Sequence changes in a nanobody modelled against a Vibrio galectin

The target was a galectin from Vibrio, possibly a single domain of it: MILELIDDKVGGFKVVVNGTHFGSFDQINGNSEPFRYFPKLTDRMTGDHFVMIGQELNRLNQKFSKTG

The starting nanobody (VHH), numbered sequentially and not by an antibody scheme, was: QVQLQESGGGLVQAGGSLRLSCAASGSISRIDGMGWYRQAPGKQREFVAISTDYALVYAGSVKGRFTISRDNAKNTVYLQMNSLEPEDTAVYYCNVEMGGRDYWGQGTQVTVSA

Backbone model:
Amino acid sequence: MILELIDDKVGGFKVVVNGTHFGSFDQINGNSEPFRYFPKLTDRMTGDHFVMIGQELNRLNQKFSKTG
Amino acid sequence: QVQLQESGGGLVQAGGSLRLSCAASGSISRIDGMGWYRQAPGKQREFVAISTDYALVYAGSVKGRFTISRDNAKNTVYLQMNSLEPEDTAVYYCNVEMGGRDYWGQGTQVTVSA
């Protein structure tokens, strides 16, 4: 199972697992806030999807939490 | 101390391919991610791709043309660049994320001629 993030240059990432779009990471209140996951196709997600996506989300947000 | 050795840059015609390599050596702890940024003349440095423990991350402009891979046993990251365009011309910098810090290579020039 391969997780890919695609930077859309509008401040978010398209979340893709094995070629299927499972939503996005984005910031609600500008670039000083942690990314949040906005899921799609949750009825097709397994526990492995949630763990893998969550681990990468946490890694991504470590860089933003350095200031706080 | 961490040392990054980039290689594989050069001059190539549009539509061509290059493969960049970056090997990390020295006081290596657990590497969290390895990847590439680039800087064209007169522009800010921009993200290209990174391989993390959990994901492959690409700039949208290179997805489908560039492929990142990592050999953890050799602490080496690779960037396969296909279908190169003149707009890909830049100095490419290796980036290693380790211990909460970013480490940077000296850069390797990629020039794509029309």

All structures and effects were derived by comparing predicted complexes, and none was measured.

The first design combined T52Q and Y54L in CDR2 with D102A in CDR3. Binder Thr52 had hydrogen-bonded to target Glu56 and rested against Arg59, binder Tyr54 had covered Gln55, Glu56 and Arg59 of the target helix, and binder Asp102 had no consistent partner. The calculation strongly disfavored the design relative to the start. No reliable complex emerged, possibly because a short hydroxyl side chain and an aromatic ring were both withdrawn from the helix.

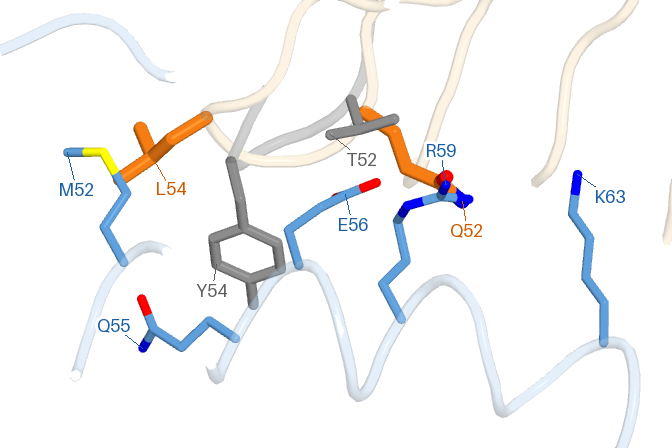
T52Q and Y54L overlaid on the earlier pose, with old side chains gray, new ones orange and target residues, including Gln55, Glu56 and Arg59, blue. Only one of the repeated predictions is pictured each time, with dashes for its possible hydrogen bonds; only those that persist from model to model count as bonds in the text.

The next design made T52H, V57R and Y58F, all in CDR2. Thr52 had bonded to target Glu56, Val57 had lain against target Leu5 and Phe13, and the Tyr58 backbone had paired with target Leu5 and Asp7. Predicted affinity fell sharply. The binder could not be placed with confidence, and a charged arginine facing a hydrophobic patch was one plausible cause.

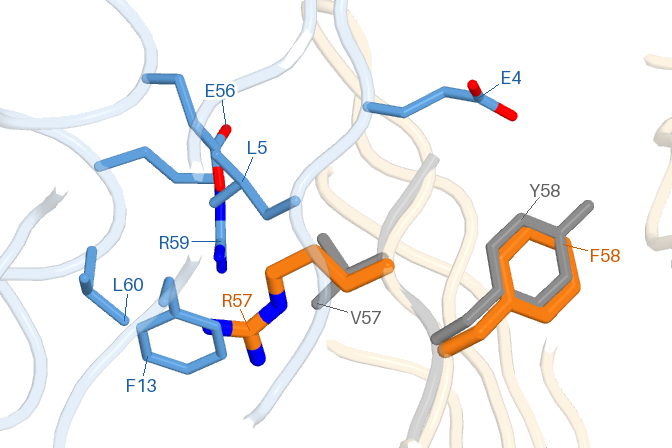
V57R and Y58F overlaid on the earlier pose near target Leu5 and Phe13.

Y58F was then paired with Y54W, altering the tyrosines that met the target's strand and helix, respectively. This design was predicted to bind better than the start and became the incumbent. Phe58 kept the backbone hydrogen bonds to target Leu5 and Asp7, which need no side-chain hydroxyl. Trp54 lay on target Gln55 and Glu56 but no longer on Arg59. The broader indole may have covered the helix better, although neither change was tested alone.

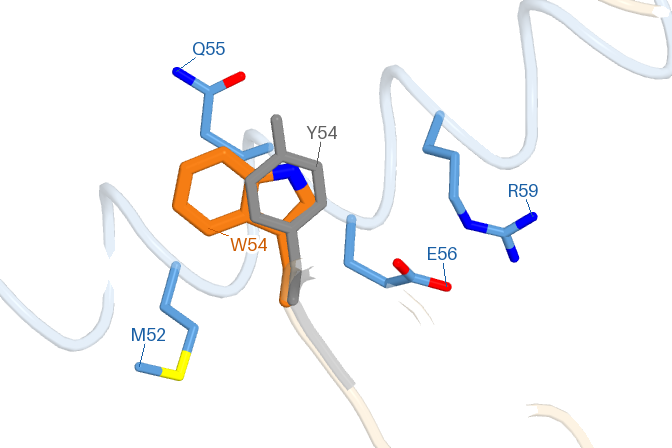
Y54W beside target Met52, Gln55, Glu56 and Arg59.

On that background, T52Y, L56N and V57L were introduced together. Leu56 had formed main-chain hydrogen bonds with target Leu3 and Leu5, while Thr52 had met the helix and Val57 the hydrophobic patch. The result was heavily disfavored by the calculation. With no dependable pose to inspect, crowding by the larger residues at binder positions 52 and 57 remained a conjecture.

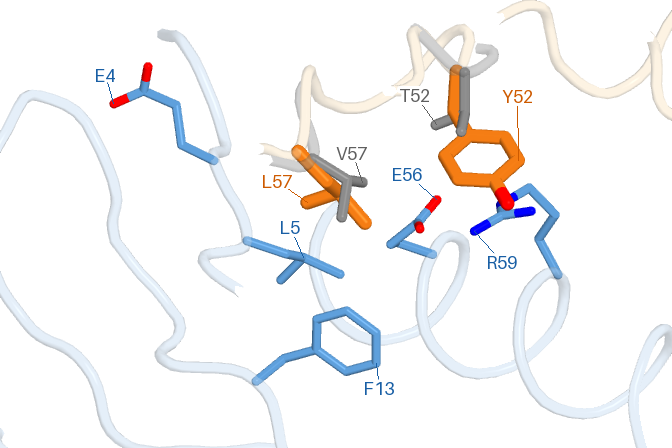
V57L and T52Y superposed on the earlier pose near target Leu5, Phe13 and Glu56.

L56R was combined with the CDR3 change G99L. Leu56 had paired with the target strand, whereas Gly99 had only grazed target Lys66. Binding was predicted to be much worse than for the incumbent, and the binder's placement was uncertain. Arginine can make the same backbone bonds as leucine, so the earlier contacts did not explain the loss.

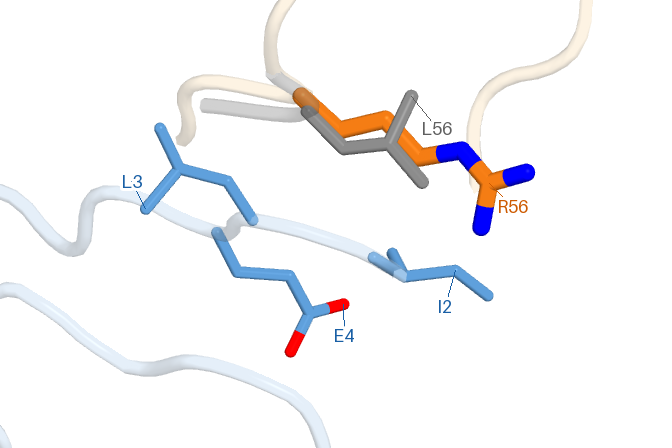
L56R beside target Ile2, Leu3 and Glu4.

W54A and A55L altered neighboring CDR2 residues. Trp54 had rested on target Gln55 and Glu56, and Ala55 against target Leu3 and Glu56. Predicted affinity dropped steeply, and no credible arrangement was found. Because Ala55 sat between strand and helix, leucine may have been too bulky there, while alanine at 54 gave up a broad packing surface.

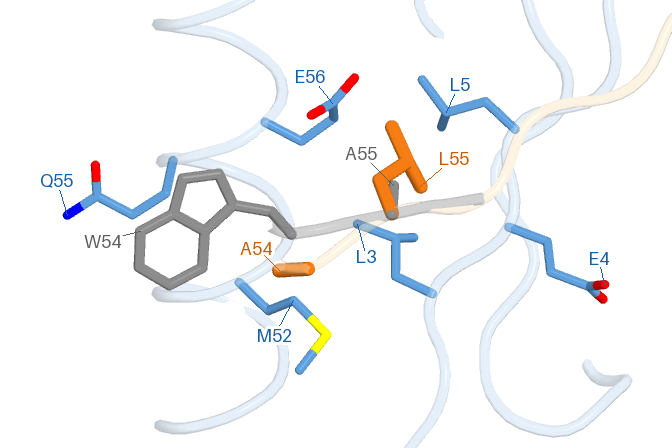
A55L and W54A overlaid on the earlier pose near target Leu3, Gln55 and Glu56.

Another design carried T52R, W54N and F58R, replacing the threonine and tryptophan on the target helix and the phenylalanine along its strand. The calculation disfavored it by a wide margin. New contacts could not be assigned, but both aromatic rings were gone, and binder Arg52 might have been repelled by target Arg59.

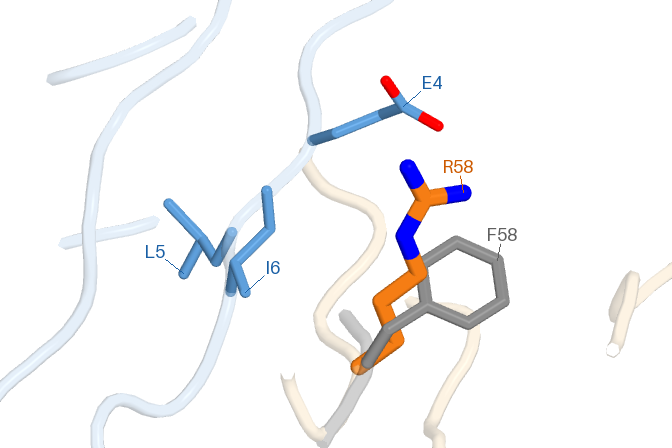
F58R set on the earlier pose beside target Glu4, Leu5 and Ile6.

T52S and D53N followed, again in CDR2. Thr52 had engaged target Glu56 and Arg59, and Asp53 had made no lasting contact. Predicted affinity rose, and both changes were carried forward. Ser52 preserved the threonine's hydrogen bond and packing, while Trp54 gained a hydrogen bond to target Gln55 and contact with target Arg59. Removing a methyl group, or a negative charge in a loop facing target Glu56, may have let CDR2 settle more closely.

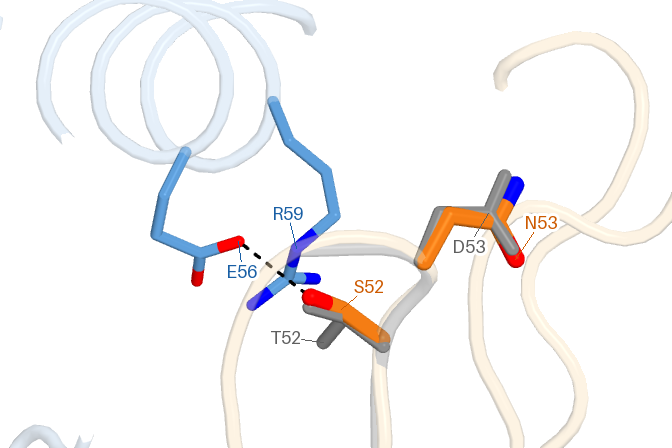
T52S and D53N with target Glu56 and Arg59.

D32E, W54R and E97R spanned all three CDRs. Asp32 had brushed target Arg59, Glu97 had formed a salt bridge with it, and Trp54 had covered it along with target Gln55 and Glu56. The design was predicted to bind far worse than the new incumbent. It lacked a trustworthy pose, consistent with losing the salt bridge and bringing added positive charge toward Arg59.

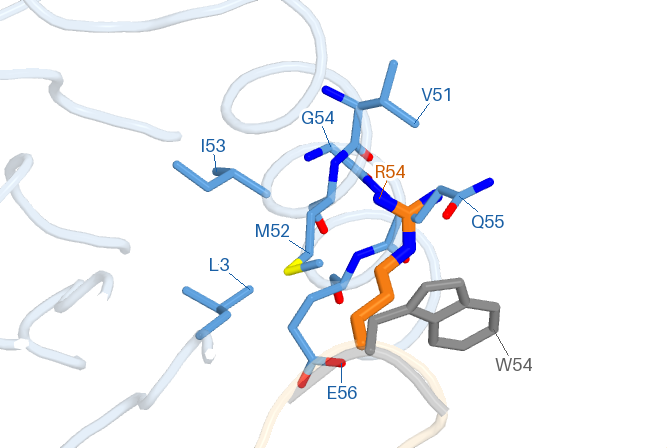
W54R overlaid on the earlier pose near target Met52, Gln55 and Glu56.

S52P and A55V replaced the serine bonded to target Glu56 and the alanine lodged against target Leu3 and Glu56. A large fall in predicted affinity followed, leaving the interface unresolved. Proline has no hydroxyl and restricts the backbone, and valine, like leucine earlier, may have overfilled binder position 55.

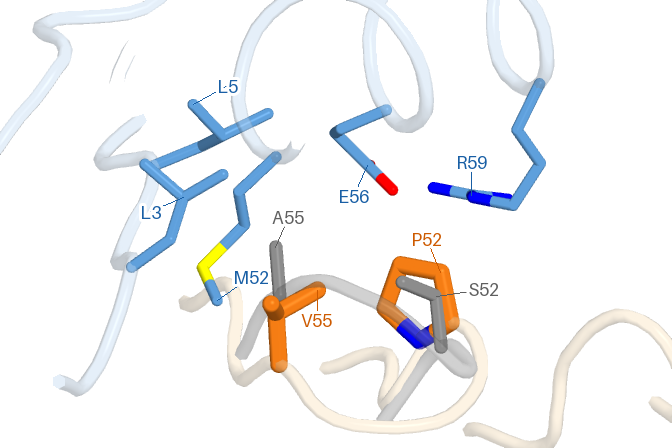
A55V and S52P superposed on the earlier pose near target Leu3, Glu56 and Arg59.

S52G was tried with F58R. Ser52 had contacted target Glu56 and Arg59, and the Phe58 main chain had bonded to target Leu5 and Asp7. This pair was strongly disfavored by the calculation. No settled binding mode appeared. Glycine could not supply the side-chain hydrogen bond, though losing the ring at 58 may also have mattered.

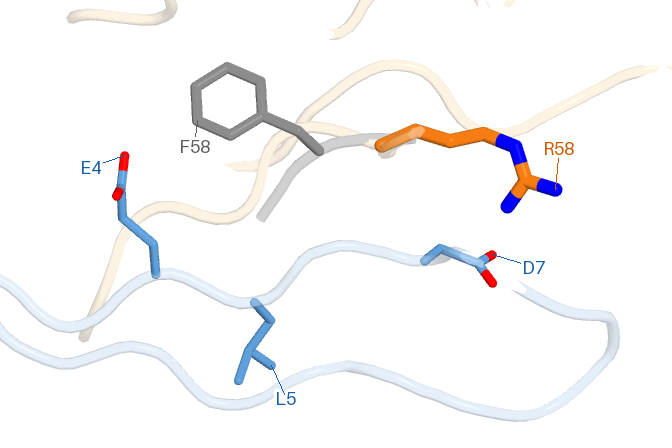
F58R overlaid on the earlier pose beside target Glu4, Leu5 and Asp7.

F58Y restored the original residue along the target strand, while E97D shortened the side chain that had bridged to target Arg59. Predicted binding was much weaker, and the complex was poorly defined. Since Tyr58 had supported strand pairing in the starting design, E97D was the likelier cause, as aspartate keeps the charge but may not reach the arginine.

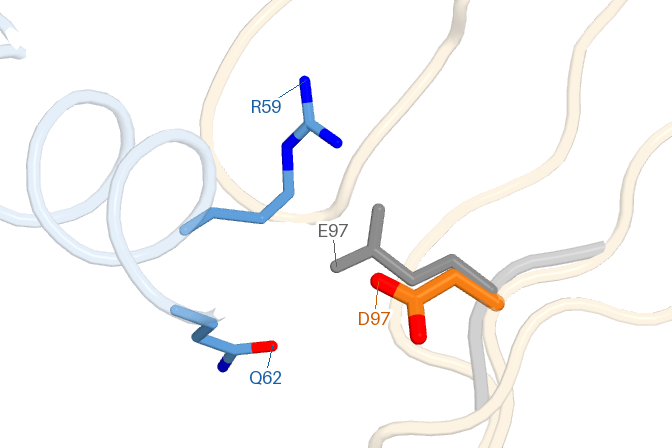
E97D set on the earlier pose with target Arg59 and Gln62.

R30S and D32L in CDR1 were combined with G100A in CDR3. Neither Arg30 nor Gly100 had a steady partner, and Asp32 had only skimmed target Arg59. The calculation favored this design, which became the incumbent. Leu32 packed against target Arg59, Ala100 lightly touched target Gln62, and the Gly99 backbone gained a hydrogen bond to that glutamine. Leucine may have suited the aliphatic stem of the arginine, and alanine may have steadied CDR3, but the three changes were not separated.

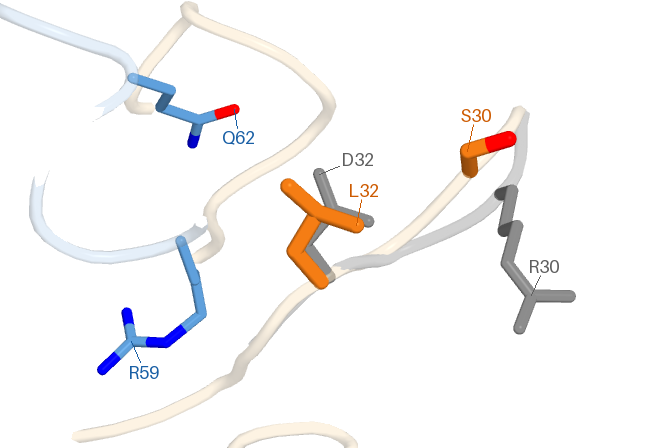
D32L and R30S with target Arg59 and Gln62.

F58L and D102E were made in that incumbent. Phe58 had paired with target Leu5 and Asp7, and Asp102 had no persistent contact. Predicted affinity fell greatly, and no convincing pose remained. The earlier contacts offered no clear explanation, although an aromatic residue at 58 may help hold the binder strand in shape.

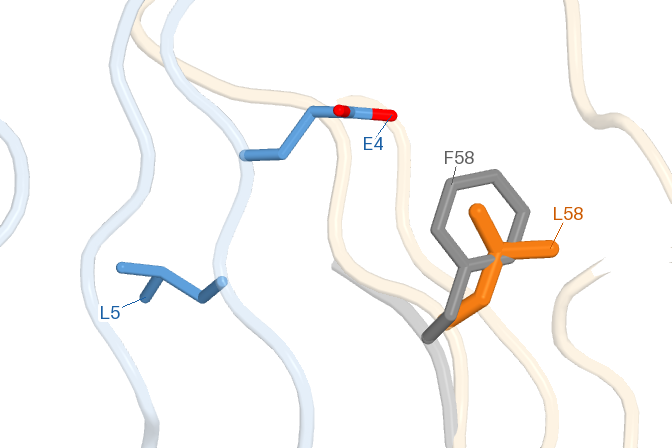
F58L overlaid on the earlier pose beside target Glu4 and Leu5.

S52V, W54I and F58K replaced residues hydrogen-bonded to target Glu56, target Gln55 and the target strand, respectively. The design was predicted to bind much worse, with no secure placement. Valine resembles the tolerated threonine in shape but lacks its hydroxyl, which suggested a role for that group, though both aromatic rings were removed as well.

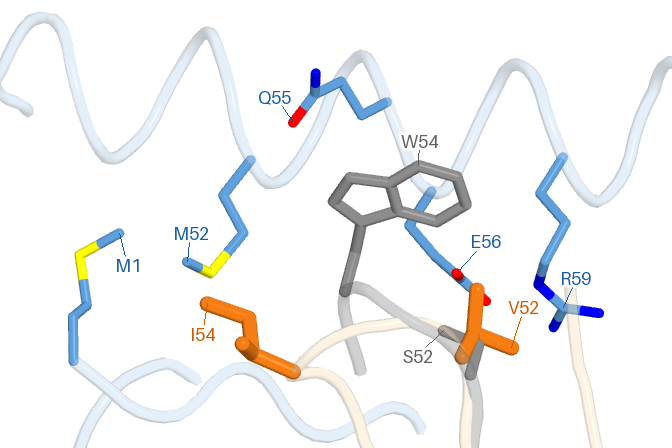
W54I and S52V superposed on the earlier pose near target Gln55, Glu56 and Arg59.

W54N was paired with L56I. Trp54 had spread over target Gln55, Glu56 and Arg59, and the Leu56 backbone had bonded to target Leu3 and Leu5. The calculation heavily disfavored the pair and gave no dependable contacts. Asparagine probably could not replace the indole surface, but an effect of isoleucine could not be excluded.

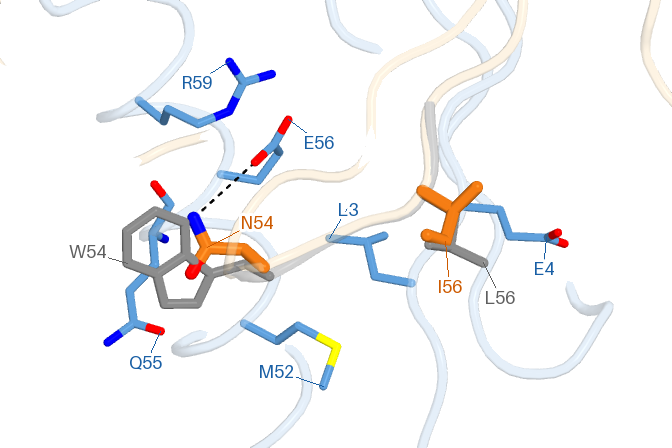
W54N and L56I with target Leu3, Gln55, Glu56 and Arg59.

The best design overall was the thirteenth, which carried R30S, D32L, T52S, D53N, Y54W, Y58F and G100A. It was predicted to bind far better than the start, with moderate confidence in its interface. Its sequence was: QVQLQESGGGLVQAGGSLRLSCAASGSISSILGMGWYRQAPGKQREFVAISSNWALVFAGSVKGRFTISRDNAKNTVYLQMNSLEPEDTAVYYCNVEMGARDYWGQGTQVTVSA

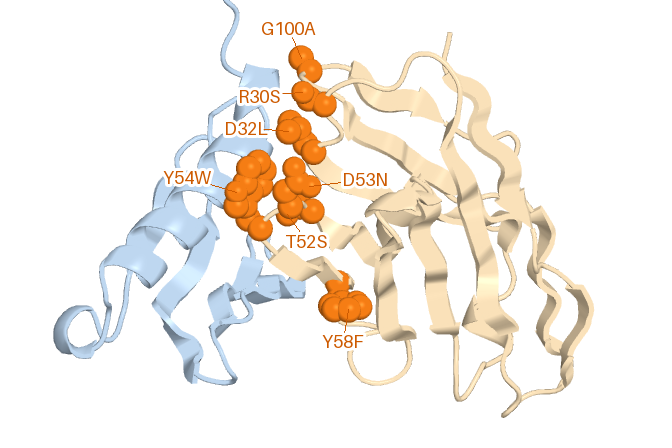
The whole final complex, with the target pale blue, the binder pale orange and side chains that differ from the start as orange spheres.

Taken together, the predictions favored a binder that paired with the target's strand while covering the adjacent helix. The backbones of binder Leu56, Phe58 and Gly60 bonded along target Leu3, Leu5 and Asp7. Around this pairing, the favored designs kept a small Ala55, a compact hydrophobic Val57 against target Leu5 and Phe13, and an aromatic residue at 58. Binder framework Lys63, which was never varied, formed a salt bridge with target Glu4 and lay against target Ile6.

On the helix, the predictions favored a small hydroxyl side chain at binder position 52 for target Glu56, and a large aromatic at 54, with tryptophan able to hydrogen-bond to target Gln55. Target Arg59 was best served by nonpolar packing from binder Leu32 together with the full-length carboxylate of binder Glu97. That glutamate and the Gly99 backbone also hydrogen-bonded to target Gln62.

The calculation disfavored designs that removed the hydroxyl at binder position 52 or the ring at 54 or 58, enlarged 55 or 57, replaced Leu56, or shortened or reversed the charge-bearing side chain at 97. Every design that put arginine or lysine into CDR2 was also disfavored. Because changes always came in groups, these preferences were inferred from recurring patterns and were not established for any single substitution.